Designing a helical minibinder for the YmaF-like protein of Fonticella tunisiensis

The site on this YmaF-like protein asks a binder to cover greasy side chains while accommodating charges of both signs. Its strands and loops mix aromatic rings, aliphatic groups and exposed backbone with glutamate and arginine. No experimental measurements are used here, so every structure and binding effect is a computational prediction.

Target sequence: MICGHTHYYEGITSCEHGHVHGFAGFTSYAPDTPGHVHYIRGVTTYNNGHVHEYCFYTCPAVPLPGGGHTHLIKGKTAYAAGHIHRMKVYSSDEIM

Starting binder, 92 residues: SKEYLKKLSKKDQRKLRRIMRRIRRMIRLNMPPNITKKAAELFAETFMRGIRILIKTFPKFSKYFRRILRIIQKAGPKTYKKAFKRTLRKLQ

Co-folded model of the target and the binder:
Amino acid sequence: MICGHTHYYEGITSCEHGHVHGFAGFTSYAPDTPGHVHYIRGVTTYNNGHVHEYCFYTCPAVPLPGGGHTHLIKGKTAYAAGHIHRMKVYSSDEIM
Amino acid sequence: SKEYLKKLSKKDQRKLRRIMRRIRRMIRLNMPPNITKKAAELFAETFMRGIRILIKTFPKFSKYFRRILRIIQKAGPKTYKKAFKRTLRKLQ
């Protein structure tokens, strides 16, 4: 049984070396405890001859005015083709 | 099939459609050109996480979603593209 909740995320990386990559995924599950975080792990879309892997923690939960919460996803991809890209998006609300 | 979807509440139908759309978008974004074996395996893991969300969220359909999960689990480096195409058709 998987306990806790997850979030959907998607976005476009920072523009580096004249190009961007897309990304989309679901976070790890985590319990809804104060200040909790999730892992994200995946691979960007293919562009400019390569992809970037990524793996990092989200920022802690941020309450939403109508209930539920989101997470800022802010981090760097792994190096590929001699560079990295930055990722910065807010996730969906929780998926139980 | 779509007949079982009508047995869900309107709220649950919307939730199912939203999750399905997100999974289909993940496949579309990551399916096309040749990528490394390691990158393809990471994509498959991410995608299987999406299917496992459907299994948890809609336990009445778990047998159906577990069949979809097995399509990807059985795929190897040479068959990932074909397996993802089959999965898209089933998730419709």
């Amino acid at each position: 049984m998987i306990c806790g909740h997850t979030h959907y995320y998607e976005g476009i990386t920072s523009c580096e070396h004249g190009h961007v990559h897309g990304f989309a995924g679901f976070t790890s599950y985590a319990p809804d405890t104060p200040g909790h975080v999730h892992y994200i792990r995946g691979v960007t879309t293919y562009n400019n001859g390569h992809v970037h892997e990524y793996c990092f923690y989200t920022c802690p939960a941020v309450p939403l005015p109508g209930g539920g919460h989101t997470h800022l996803i802010k981090g760097k991809t792994a190096y590929a083709a001699g560079h990295i890209h930055r990722m910065k998006v807010y996730s969906s609300d929780e998926i139980m | 099939s779509k007949e079982y979807l009508k047995k869900l509440s309107k709220k649950d139908q919307r939730k199912l459609r939203r999750i399905m759309r997100r999974i289909r978008r993940m496949i579309r974004l990551n399916m096309p050109p040749n990528i490394t074996k390691k990158a393809a395996e990471l994509f498959a893991e991410t995608f299987m996480r999406g299917i496992r969300i459907l299994i948890k969220t809609f336990p009445k359909f778990s047998k159906y979603f577990r069949r979809i999960l097995r399509i990807i689990q059985k795929a190897g480096p040479k068959t990932y593209k074909k397996a993802f195409k089959r999965t898209l058709r089933k998730l419709q």

The binder meets the target through helix 2, helix 3 and the loop between them. Each round alters the working design, the best so far, which at first is the starting binder.

I53F is likely a large setback. On helix 3, binder I53 rests against target T6 and F26, and the phenylalanine variant has no reliable placement. A rigid ring may be too bulky for this spot.

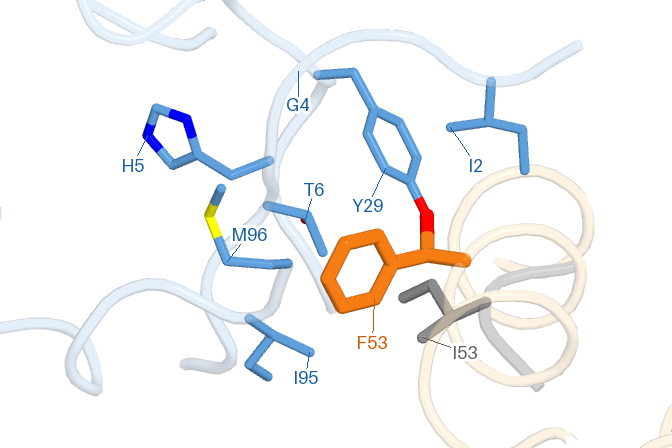
I53F near target T6 and Y29, with the old side chain gray, the new one orange and target residues blue, as in all close-ups. Here and below, any dashes link polar atoms that lie close in one sampled model; the text counts only contacts that most of the models share.

The P33E variant is built from the working design and is predicted to be the weaker binder. The loop proline lies against target Y46, and with glutamate the pose becomes uncertain. Proline offers a nonpolar face and stiffens the backbone, and either loss could matter.

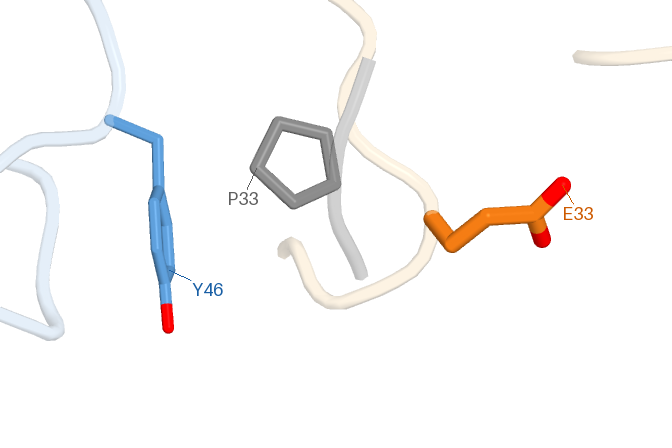
P33E beside target Y46.

Against the working design, R25S/R52A loses heavily on predicted affinity. Binder R25, on helix 2, forms a salt bridge with target E10, while R52, on helix 3, touches target I2. The short replacements probably reach neither partner, and no dependable complex emerges. Their separate costs are unknown.

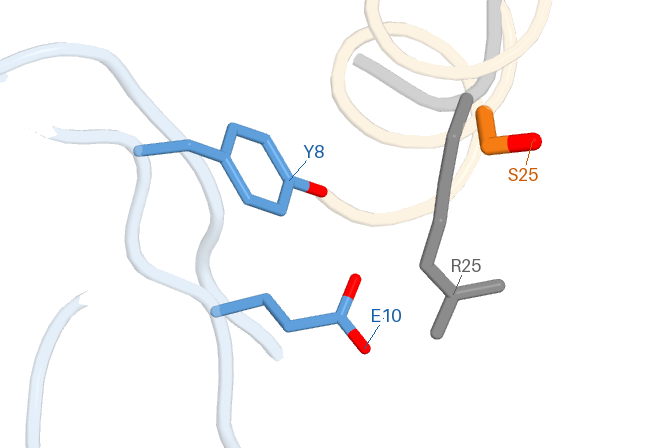
R25S with target Y8 and E10.

Our model suggests that A40L/L42K greatly enhances recognition of the target. Both positions are on helix 3, and residue 40 makes no lasting target contact before or after. Binder L42 lies against target R41 and E53, whereas K42 lies along V43 and forms a salt bridge with E53. Lysine plausibly suits this spot because its hydrocarbon stem can cover valine while its tip pairs with the acid.

The binder also shifts. Its K15 now hydrogen-bonds to the backbone of target M96, I19 meets target I95, and T36 meets target Y46. Binder L29, P33 and K38 give up their contacts with T45, Y46 and E53, respectively. Neither change can be credited alone, and both enter the working design.

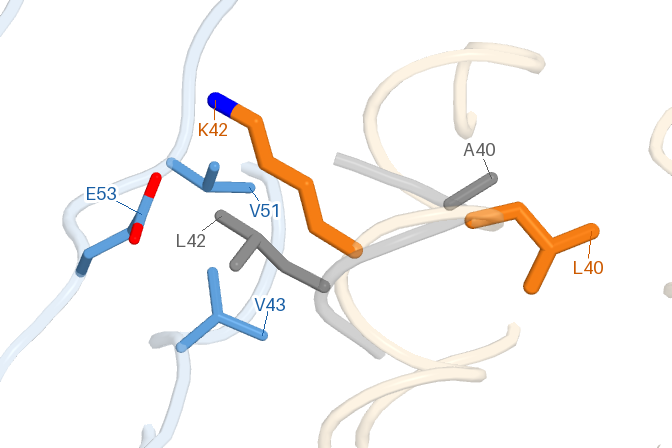
A40L/L42K with target V43, V51 and E53, the old binder overlaid on the new pose.

A quick pass on A39E suggests that it badly hurts binding. Binder A39, on helix 3, sits against target Y46, and the glutamate variant cannot be placed with confidence. A larger, charged group probably fits poorly so close to the ring.

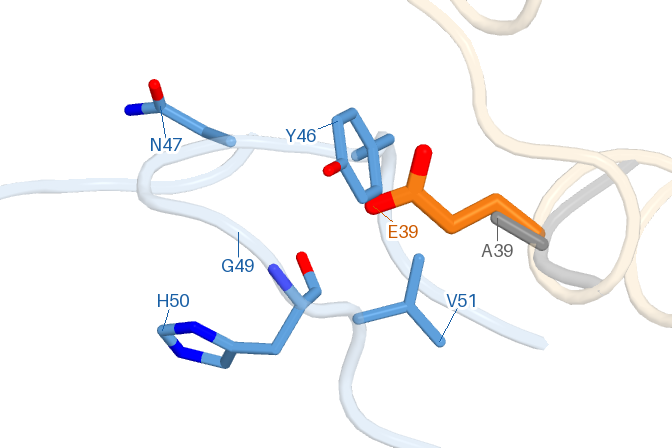
A39E near target Y46 and V51.

M26S/R49A is likely a major setback. Binder M26 spreads from helix 2 across target A24, G25 and F26, while R49 on helix 3 leans on target R41 despite their like charges. The variant finds no convincing pose. Lost nonpolar coverage may outweigh any relief from repulsion.

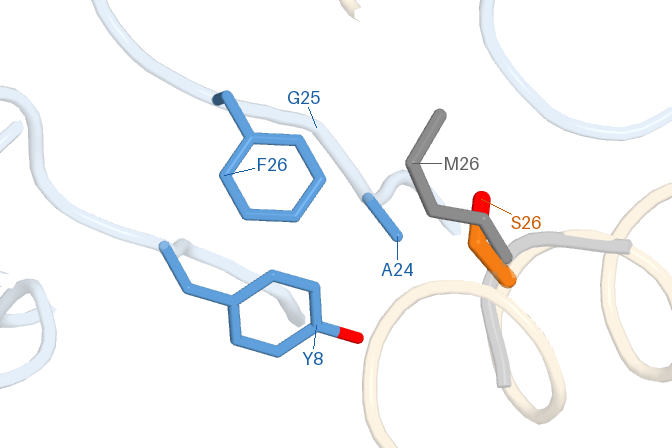
M26S with target A24, G25 and F26.

The I35M/R49T variant, made from the working design, is computed to be a much weaker binder. It alters binder I35, a loop contact with target Y46, and again removes the arginine beside target R41. Its placement is unreliable. Both variants lacking R49 fare badly, but each carries another change, so the arginine's own worth stays open.

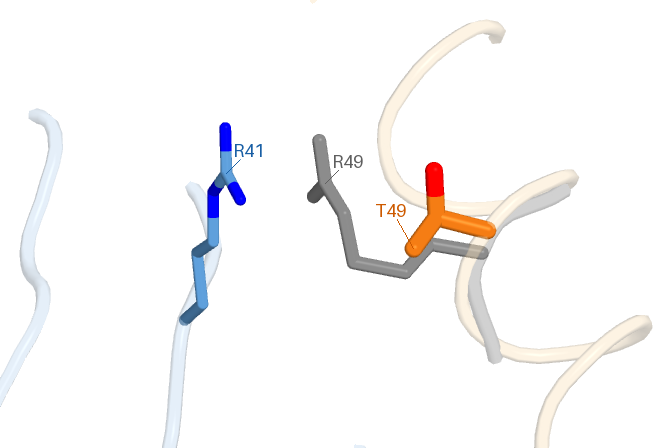
R49T beside target R41.

Against the working design, R22H loses on predicted affinity. On helix 2, binder R22 lies against target Y8, and histidine keeps that contact while also touching F26. The contacts do not explain the loss, though arginine's reach or positive charge may suit the aromatic surface better.

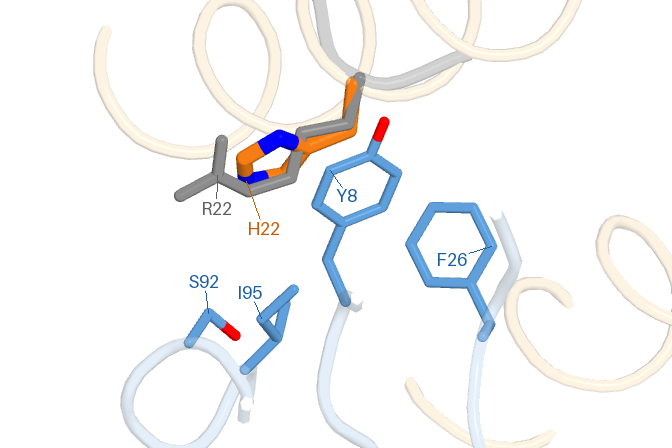
R22H with target Y8 and F26.

Our model suggests that R25W/K42V severely hinders recognition of the target. The changes remove the salt bridges from binder R25 to target E10 and from K42 to target E53, and no trustworthy pose remains. Hydrophobic side chains are presumably poor partners for these acids.

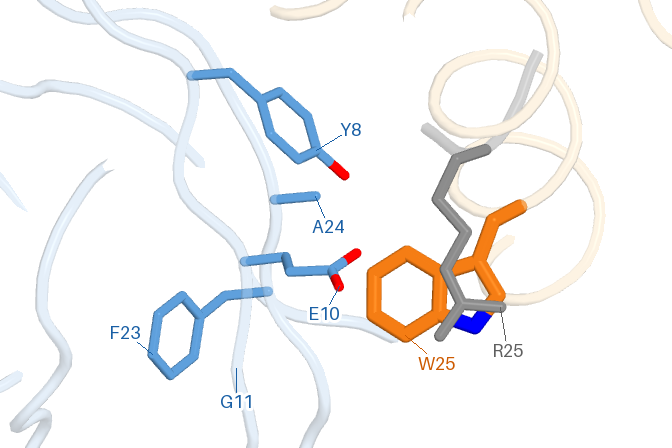
R25W near target Y8, E10 and A24.

On a quick pass, R25I/T36I seems to hurt predicted binding badly. Binder R25 again gives up its pairing with target E10, and the loop's T36, which touches target Y46, trades a hydroxyl for more hydrocarbon. The binding mode is unresolved. Every replacement of R25 accompanies a large loss, which points to the salt bridge without isolating it.

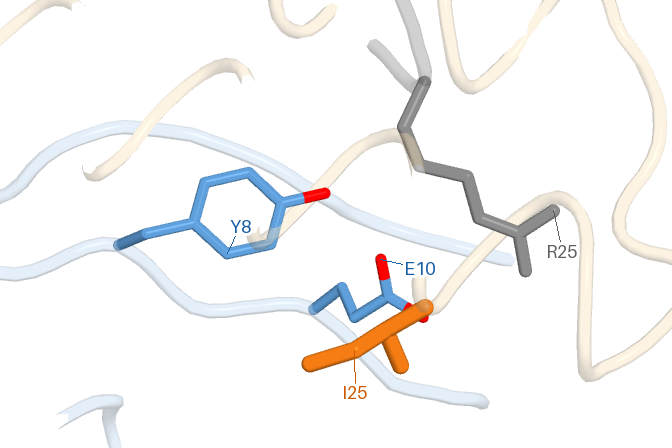
R25I with target Y8 and E10.

N34D is likely a wash. This binder loop residue touches target Y46 as either asparagine or aspartate, and the variant adds a contact from binder P32 to the same ring. Shape may matter more than charge here. The working design keeps N34.

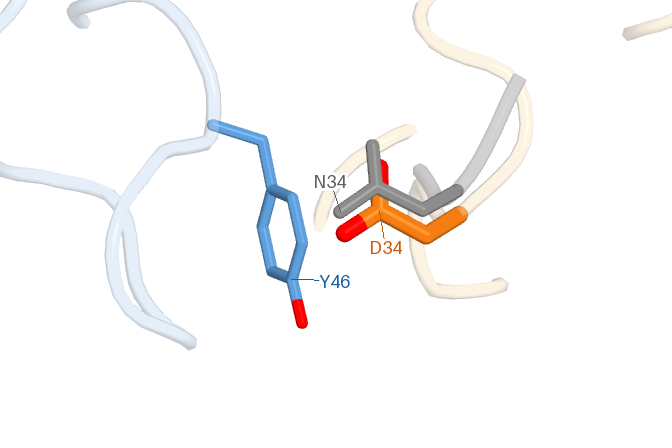
N34D beside target Y46.

Built from the working design, K15L/K56W is expected to be a far weaker binder. Binder K15, on helix 2, touches target M96 and hydrogen-bonds to its backbone, while K56, on helix 3, rests on target Y29. The variant has no settled position. Leucine's side chain cannot donate that bond and tryptophan may crowd the tyrosine, so either could be responsible.

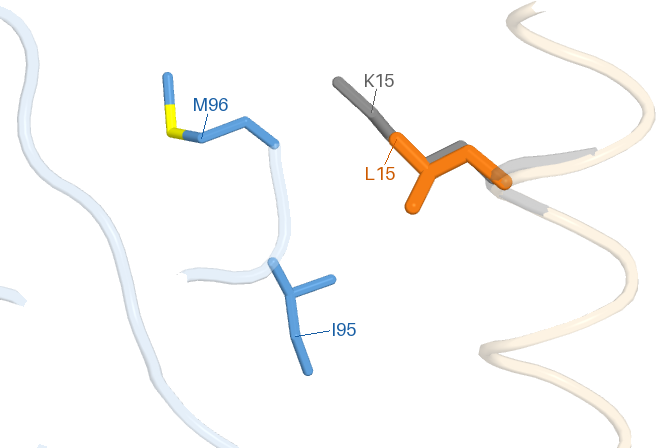
K15L near target I95 and M96.

Against the working design, R18Y/F58R loses by a wide margin on computed affinity. Binder R18, on helix 2, only grazes target D93, but F58, in the loop after helix 3, nestles against target I95 and M96. No clear pose survives. Putting a charge against that greasy pair is the likelier cause, though neither change is tested alone.

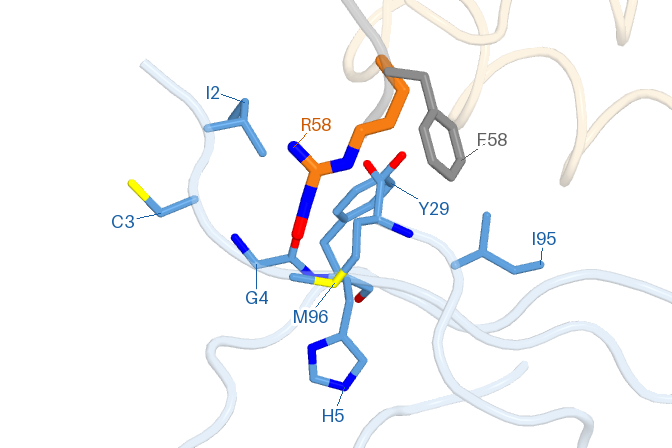
F58R near target Y29, I95 and M96.

Our model suggests that K15Y/R22F strongly hinders recognition of the target. Binder K15 holds target M96 and R22 lies on target Y8, yet neither new ring keeps a stable target contact. The binder moves, and its M26 leaves target F26. As with histidine at 22, an aromatic ring appears to be no ready substitute for a long basic side chain.

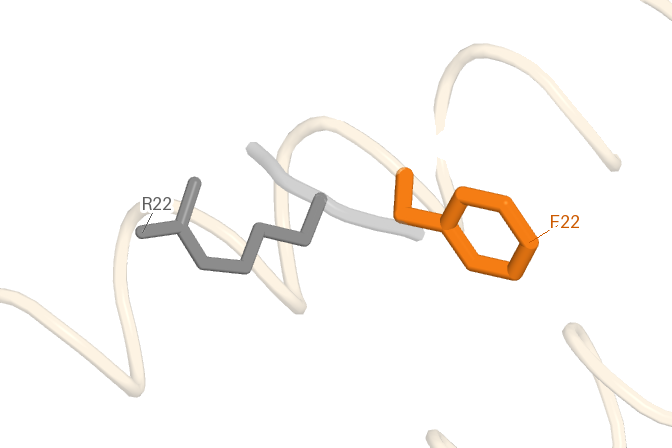
R22F, with the old binder overlaid on the new pose and no target residue near enough to draw.

A quick pass on P32N predicts serious harm to binding. The loop proline only brushes target Y46, and asparagine makes fuller contact. Binder L29, K42 and I53 also gain packing against target T45, E53 and F26, respectively. However, K15 loses its hydrogen bond to target M96, I19 leaves I95, and T57 leaves T6. Proline may hold the loop in a shape that keeps those distant contacts aligned.

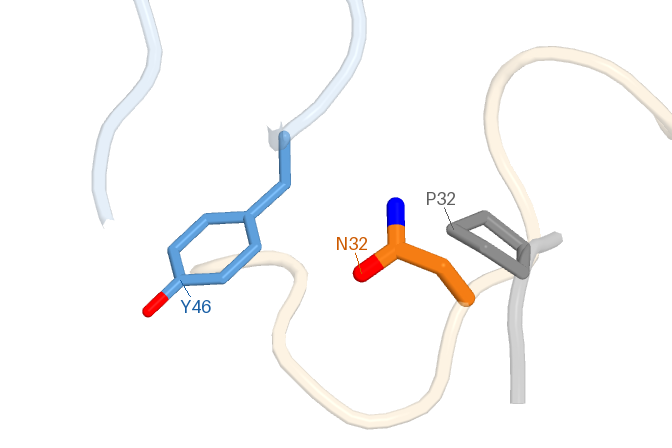
P32N beside target Y46.

I19K is likely a severe setback. Binder I19, on helix 2, sits against target I95, and with lysine the complex is poorly defined. A charge probably disrupts this hydrophobic pairing.

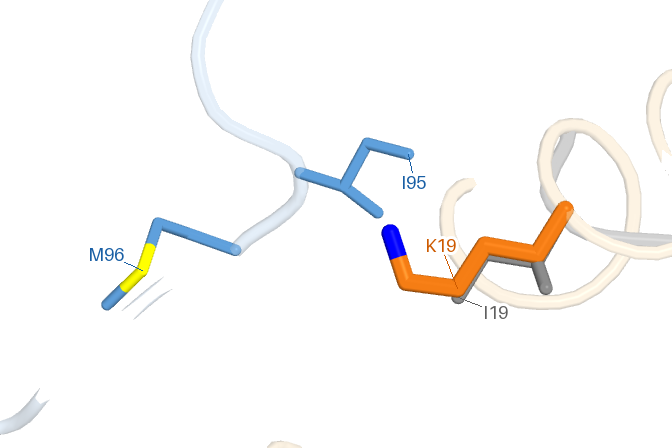
I19K with target I95 and M96.

The A39S variant, made from the working design, is modelled as a much weaker binder. Serine adds only a hydroxyl where binder A39 meets target Y46, yet the pose becomes doubtful. Together with A39E, this suggests a snug, nonpolar spot.

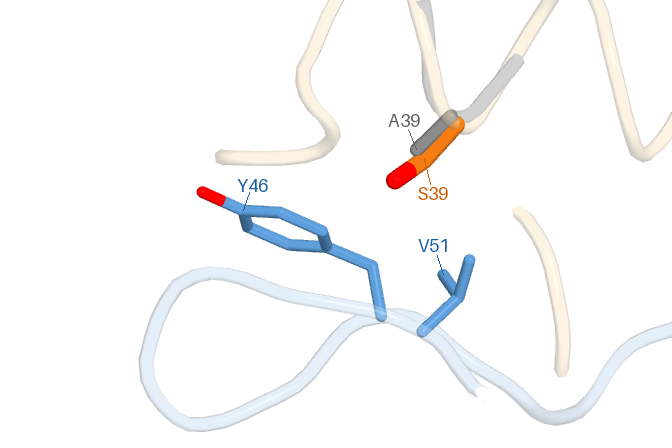
A39S near target Y46 and V51.

Against the working design, G50N wins on predicted affinity. Binder G50, on helix 3, has no persistent target contact, whereas asparagine lies against target F26 and hydrogen-bonds to its backbone. Binder I23 loses touch with F26, but satisfying an exposed backbone group apparently more than compensates. G50N joins the working design.

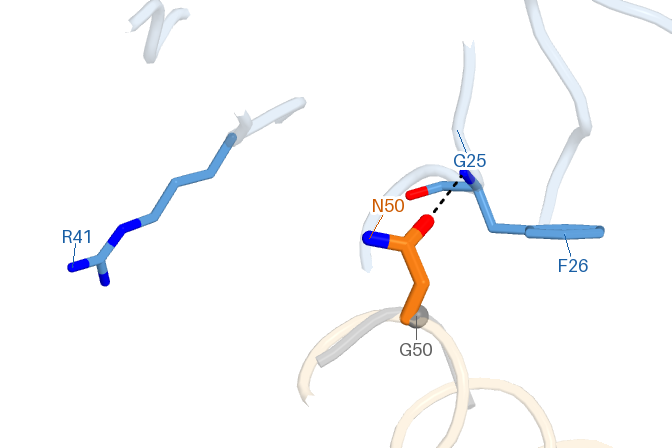
G50N with target G25, F26 and R41.

The best design overall carries A40L/L42K/G50N. It is predicted to bind far better than the starting binder, with a confidently modelled interface.

Final sequence: SKEYLKKLSKKDQRKLRRIMRRIRRMIRLNMPPNITKKALEKFAETFMRNIRILIKTFPKFSKYFRRILRIIQKAGPKTYKKAFKRTLRKLQ

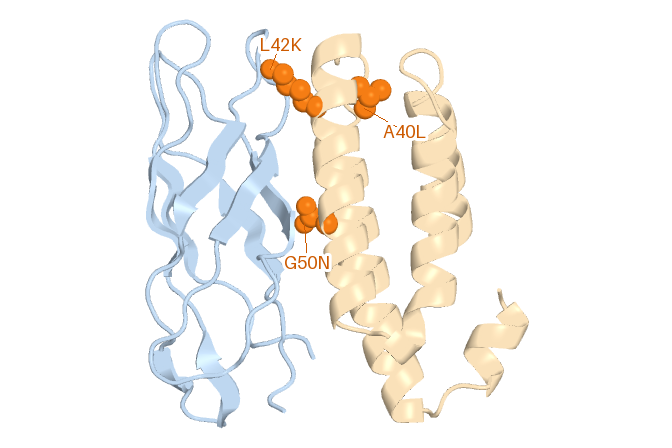
The final complex, with the target pale blue, the binder pale orange and side chains that differ from the start as orange spheres.

The predictions favor a binder that covers the target's nonpolar patches and supplies polar partners at specific points. Around target F26, they favor methionine at binder position 26 and a backbone-bonding asparagine at 50, with isoleucine at 53 against nearby T6. Target Y46 suits a small nonpolar A39 and a loop that retains P32. Target I95 and M96 suit hydrophobic I19 and F58, with K15 bonding to the backbone. Long basic side chains are favored at 25 for target E10, at 42 for E53 and at 22 for Y8. The evidence for positions 15, 25, 26, 42 and 58 comes only from paired changes.

The predictions argue against polar groups at 39, lysine at 19, aromatic rings at 22 or 53, and stripping the charges that face the target's glutamates. They also advise caution with the loop prolines, since even a residue that scarcely meets the target may position those that do.